A methionine on the target's greasy N-terminal helix lay between the two helices of the starting minibinder, a 74-residue hairpin that also reached across polar strands to an acidic patch. The target was a TlpA family protein disulfide reductase from Alkalimarinus, possibly a single domain of it. All structures and outcomes below came from computational prediction and may not hold for real binding.

Target: MLRIFKLLLAVGVMTLSGCGQVEWNLTNGEQKSIDDYRGRWLVINYWATWCKPCLEEIPELNLLNKRDDTEVLGVNFDELQGEELVSQAENLGIAYKMIADDPSKALDIQRPRALPATVLIDKKGGVREVLYGPQTVASILSRFALLE

Starting design: DYYILIILILFNYLQYRRQIRRARRNFYKQMRRLKPRHPKLRREIRRNYRKRVRKLEIQFIIKSIIIIIILLLD

Each round edited the working design, the best variant up to that point, and was judged against it. Edits always refer to binder residues.

## Round 1

With A23→V + R33→I + K63→R, much predicted affinity was lost, and the edits were dropped. Binder A23 had hydrogen-bonded through its backbone to target Q31, R33 had engaged target Q81 and E83, and K63 had rested on target V13 and M14. The variant could not be placed reliably on the target, so no new contacts were available to assign blame.

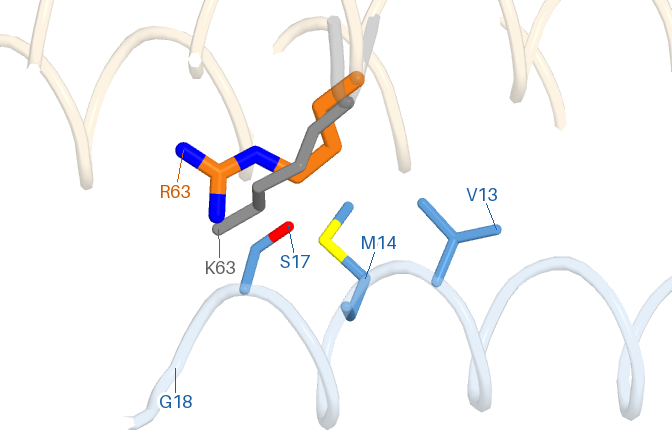
K63→R near target V13, M14, S17 and G18, with the old side chain gray, the new one orange and target residues blue. The close-ups each come from a single predicted structure, whose polar contacts are dashed; a bond that most other predictions lack is treated as absent in the text.

## Round 2

The predicted interaction benefited from R33→Q + L73→Q, which entered the working design. In the first helix, Q33 gave up the arginine's contacts with target Q81 and settled against G82, keeping the backbone hydrogen bond to E83. Binder K35 also engaged E83, and binder E44 hydrogen-bonded to target N28. Near the C-terminus, Q73 kept the backbone bond to target K6. The shorter residue 33 may have let the neighbouring loop sit closer, but neither edit was tested alone.

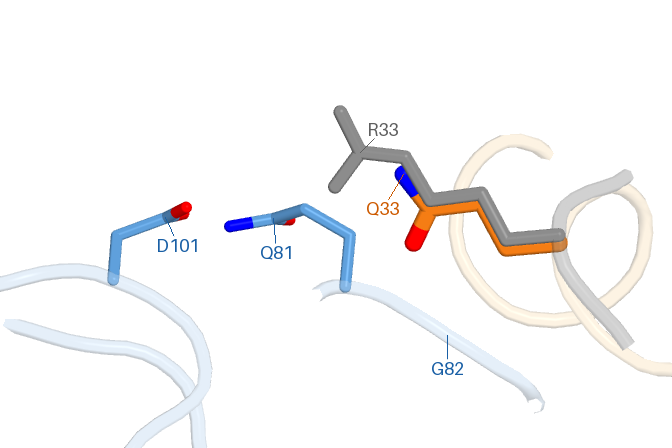
R33→Q near target Q81, G82 and D101.

## Round 3

The H38→R variant was predicted to bind better and became the working design. From the loop between the binder's helices, histidine had contacted only target E83. Arginine formed salt bridges with E83 and E90 and a hydrogen bond to S87. Its long reach and broad, charged tip likely suited this acidic helix face, outweighing a lost contact between binder L41 and target N28.

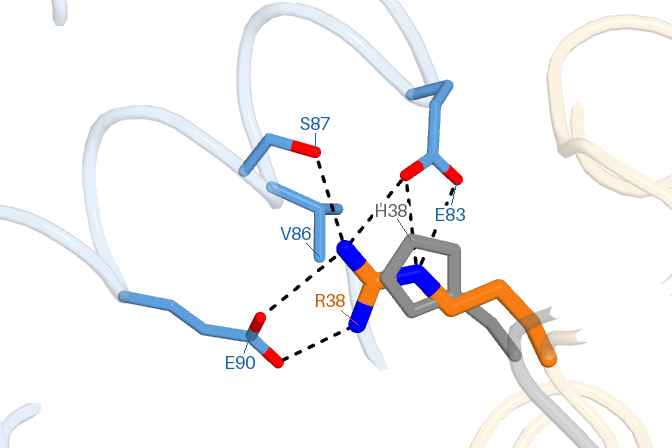
H38→R with target E83, V86, S87 and E90.

## Round 4

Predicted affinity fell with Q15→Y + K29→R + R38→K, and the set was discarded. In the first helix, Y15 made new contacts with target S17 and G18, while R29 lost the lysine's salt bridge to target D101. K38 retained the E90 salt bridge and lay against E83 and V86, but lacked the polar bonds to E83 and S87. Lysine may have been unable to span the patch as arginine did, although the loss at position 29 could also have mattered.

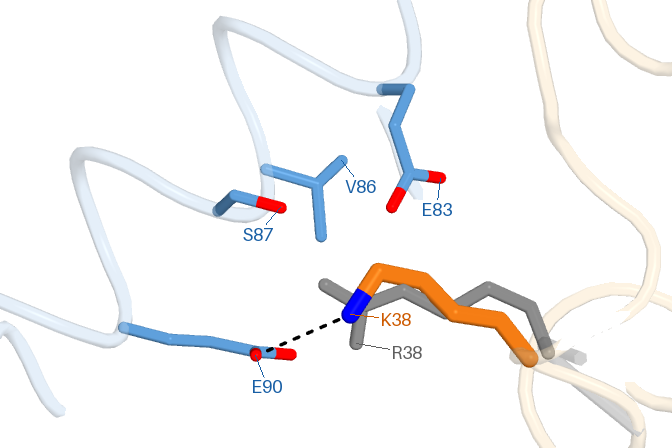
R38→K with target E83, V86, S87 and E90.

## Round 5

The modelled interaction suffered badly under Q15→L + R38→I + L71→M, so none was kept. I38 still touched target E83 but could form neither salt bridges nor a side-chain hydrogen bond. L15 only grazed target M14, and both M71 and binder I70 came away from target A10. Despite small gains elsewhere, removing the charge that faced the glutamates was the likeliest cause.

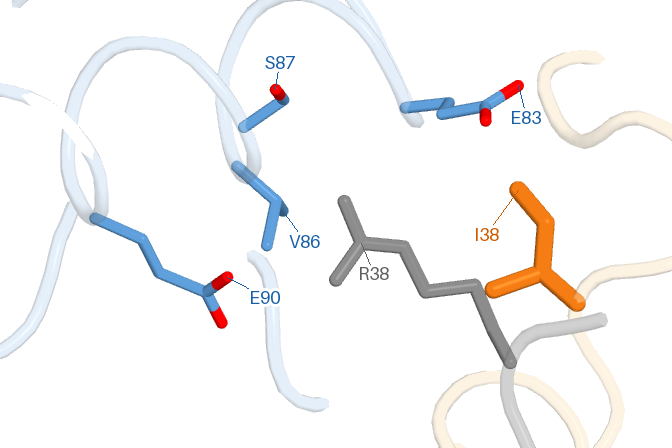
R38→I with target E83, V86, S87 and E90.

## Round 6

The K63→R variant was expected to bind about equally and was not adopted. In the second helix, lysine had touched target V13 and hydrogen-bonded to S17, whereas arginine simply lay against S17. This tolerance suggested that the collapse in round 1 involved A23→V or R33→I, though the background had since changed.

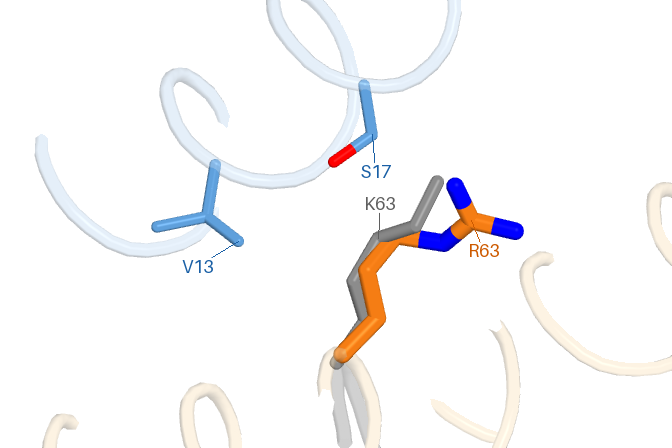
K63→R beside target V13 and S17.

## Round 7

Predicted affinity was gained with L8→F + I45→L + R52→N, and all three joined the working design. In the first helix, L8 had reached only target M14, but F8 covered L7, A10, V11 and M14. Binder N12 also met M14. In the second helix, R52 had by then only brushed target Q31, whereas N52 hydrogen-bonded to the backbone of G29 and Q31. L45 kept target N28 and released G29. An aromatic ring on a greasy surface and a short amide against a strand were both plausible gains, but their shares could not be separated.

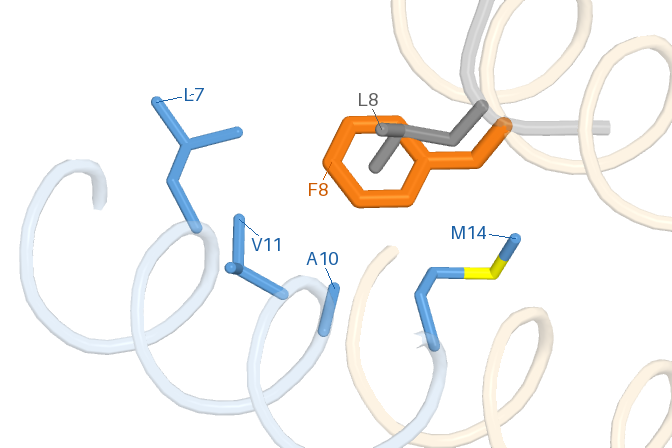
L8→F with target L7, A10, V11 and M14.

## Round 8

The predicted interaction suffered with D1→E + I67→R, and the pair was rejected. E1 lost the N-terminal aspartate's salt bridge to target R3. In the second helix, R67 left target V13 and M14 for V11, and binder F8 lost A10 and V11. A long, charged side chain may have disturbed the shared hydrophobic packing, though the missing salt bridge offered another explanation.

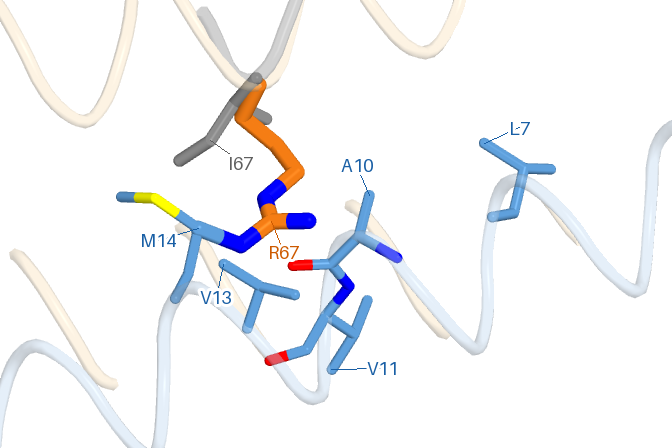
I67→R with target L7, A10, V11, V13 and M14.

## Round 9

The I4→V + F8→W + Q33→F variant was predicted to bind far worse and was set aside. V4 nearly lost target L7, and W8 left it altogether while keeping A10, V11 and M14. F33 preserved the backbone bond to target E83 and added Q81, but binder K35, N52 and L71 each shed packing. These scattered losses hinted that the larger rings had shifted the fit, without singling out one edit.

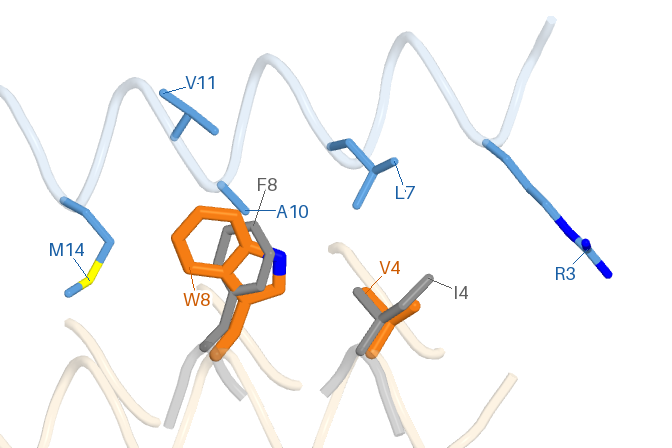
F8→W and I4→V with target R3, L7, A10, V11 and M14.

## Round 10

With L71→M, predicted affinity was neither gained nor lost, and leucine stayed. Near the end of the second helix, methionine kept target K6 and exchanged A10 for L7, apparently an even trade. This made it an unlikely cause of the drop in round 5.

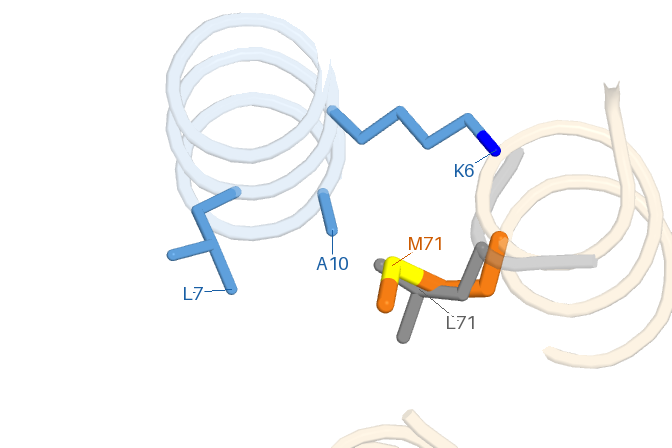
L71→M with target K6, L7 and A10.

## Round 11

The modelled interaction was essentially unaffected by L71→F, which was not retained. Phenylalanine held target A10 but lost K6. The position seemed to accept various hydrophobic shapes without rewarding extra bulk.

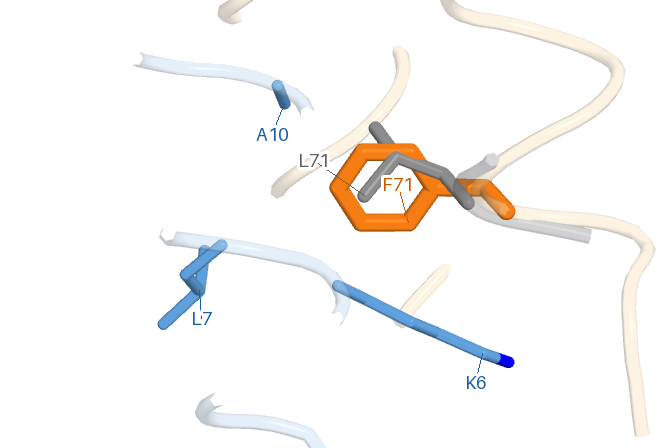
L71→F with target K6, L7 and A10.

## Round 12

The F60→Y + K63→R variant was predicted to bind about as well, and the working design stood. Position 60, in the second helix, had no lasting target contact with either ring, so the added hydroxyl found no partner there. R63 added target M14 to V13, while binder L34 lost target E83.

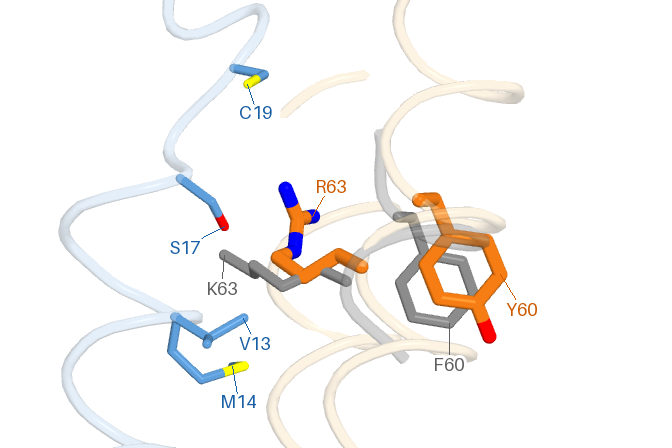
K63→R and F60→Y near target V13, M14, S17 and C19.

## Round 13

N12→L + I67→L left predicted affinity about level and was not carried forward. L12 touched target M14, as asparagine had. L67 kept target V13 and swapped M14 for A10, and binder F8 lost V11. The hydrophobic contacts appeared to be rearranged more than extended.

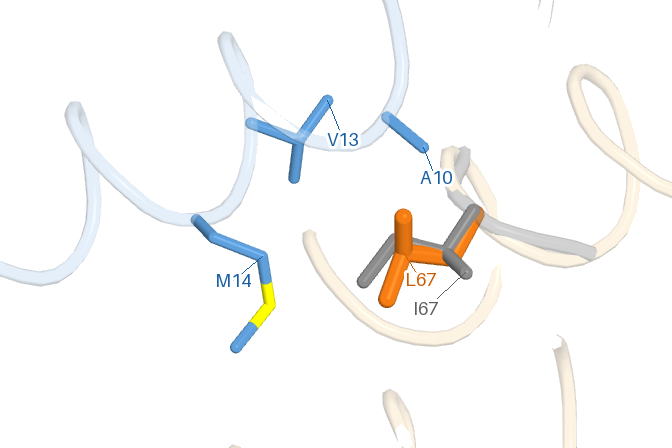
I67→L with target A10, V13 and M14.

## Round 14

The predicted interaction barely responded to N12→L + K63→R, and neither was adopted. L12 stayed on target M14, while R63 moved from V13 to hydrogen-bond with the S17 backbone. Binder K35 gained a salt bridge to target E83 and I67 reached A10, but F8 lost V11, so the changes may have offset one another.

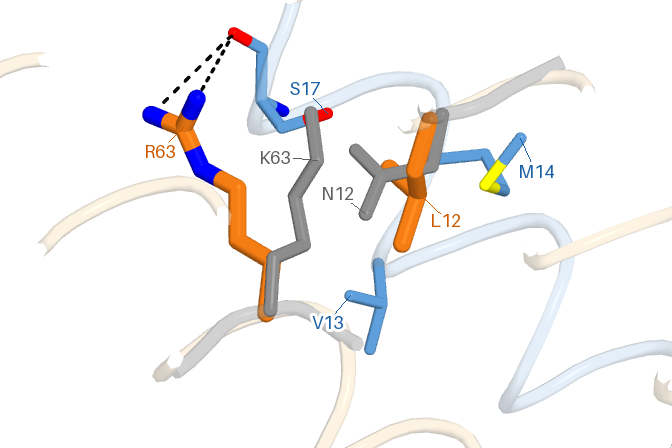
K63→R and N12→L with target V13, M14 and S17.

## Round 15

The I4→L + K63→R variant was expected to bind about equally and was passed over. L4 covered target L7 as isoleucine had, consistent with a need for a similar-sized aliphatic group. R63 touched target V13 and S17, and binder L34 lost target E83.

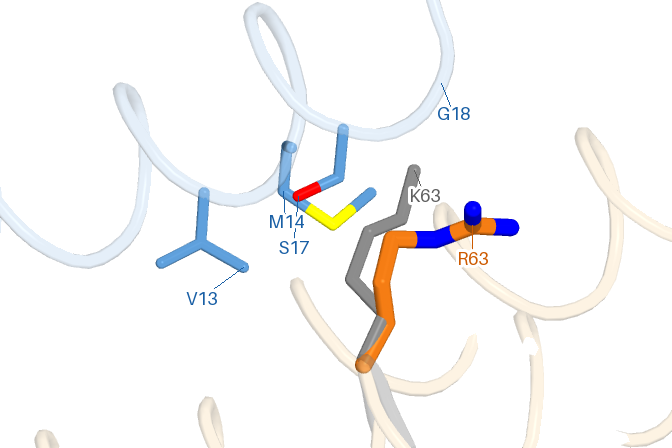
K63→R near target V13, M14, S17 and G18.

## Round 16

Q19→R + K63→R produced no clear change in predicted affinity, and the working design remained. In the first helix, Q19 had skimmed target S17, whereas R19 formed a salt bridge with E23. R63 hydrogen-bonded to S17, and binder L34 again lost E83. The contacts did not explain why the new charge pair brought no benefit.

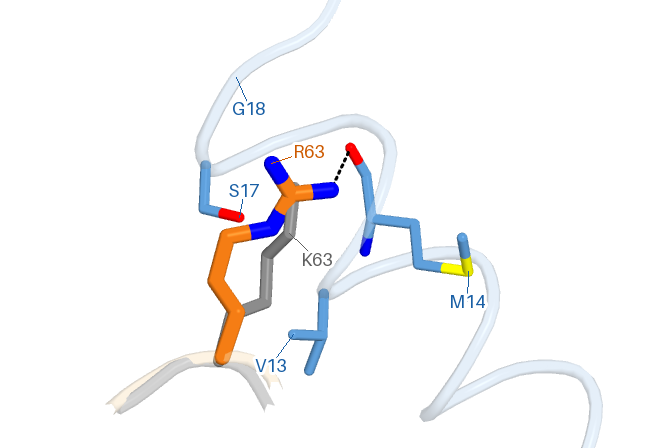
K63→R beside target V13, M14, S17 and G18.

## Round 17

The modelled interaction was much the same with N12→L + Q19→R + K63→R, which was not kept. R19 again paired with target E23, R63 lay on V13 and S17, and L12 only brushed M14 and S17. Binder K35 and I67 gained contacts as in round 14, while L34 lost E83. Combining the edits revealed no hidden advantage.

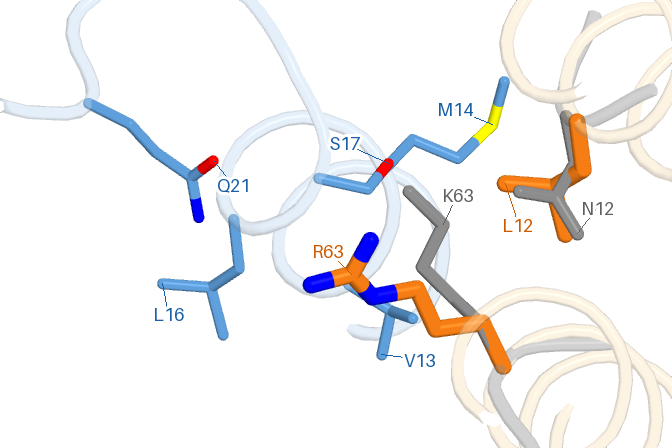
K63→R and N12→L near target V13, M14, L16, S17 and Q21.

## Round 18

The N12→L variant was predicted to bind about equally, so asparagine stayed. Leucine maintained the contact with target M14 and binder I67 gained A10, while binder L34 and R38 lost packing against target E83. Position 12 apparently did not need a hydrophobic side chain.

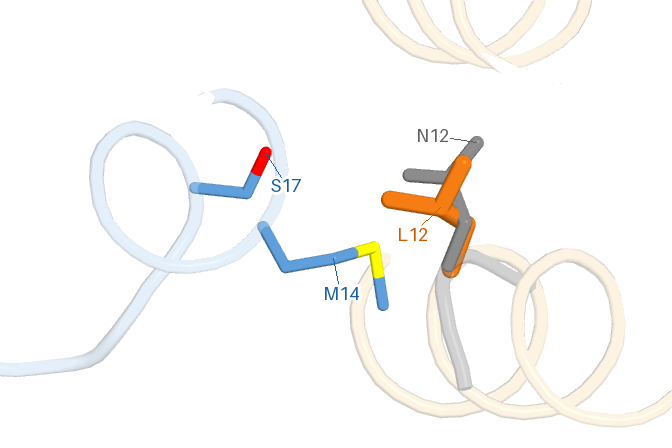
N12→L with target M14 and S17.

## Round 19

Predicted affinity held steady with I66→L, which was not adopted. Either isomer rested on target V13 from the second helix, suggesting that branching mattered little. Binder K63 gained a hydrogen bond to the M14 backbone, while binder I4 and L34 lost target L7 and E83, respectively.

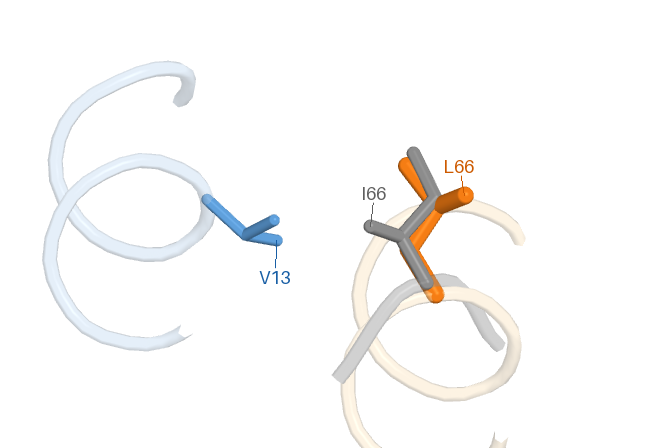
I66→L against target V13.

## Final design

The best design overall came from round 7 and carried L8→F + R33→Q + H38→R + I45→L + R52→N + L73→Q. It was predicted to bind far better than the start, with a confidently modelled interface.

Final sequence: DYYILIIFILFNYLQYRRQIRRARRNFYKQMRQLKPRRPKLRRELRRNYRKNVRKLEIQFIIKSIIIIIILLQD

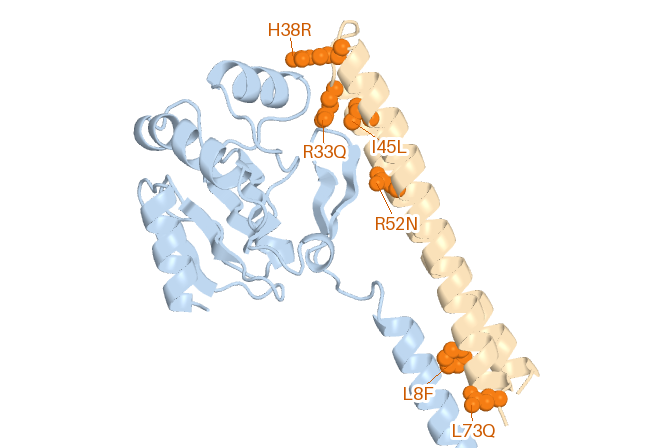
The final complex, with the target pale blue, the binder pale orange and side chains differing from the start as orange spheres.

## What the predictions favored

At the target's acidic patch, the predictions favored arginine at binder position 38, reaching E83, S87 and E90. This was the only gain traced to a single edit, and variants carrying lysine or isoleucine there fared worse. Nearby, Q33 and K35 held E83 through backbone hydrogen bonds. Isoleucine and phenylalanine at 33 appeared only in poor combinations.

On the target's N-terminal helix, the predictions favored hydrophobic cover from binder I4, F8, F11, I66, I67, I70 and L71, with D1 paired to target R3. Similar hydrophobic replacements at 4, 66, 67 and 71 changed little, as did leucine at 12 and arginine at 63. Arginine at 67, glutamate at 1, tryptophan at 8 and valine at 4 were best avoided, although each was tested only alongside other edits.

Along the target's strands, the favored design used short amides, binder N26, Q30, N48 and N52, to hydrogen-bond with target N25 and the backbone at L26, N28, G29 and Q31. Binder R22 and K55 paired with target E23 and D36, and a further arginine facing E23 added no predicted affinity.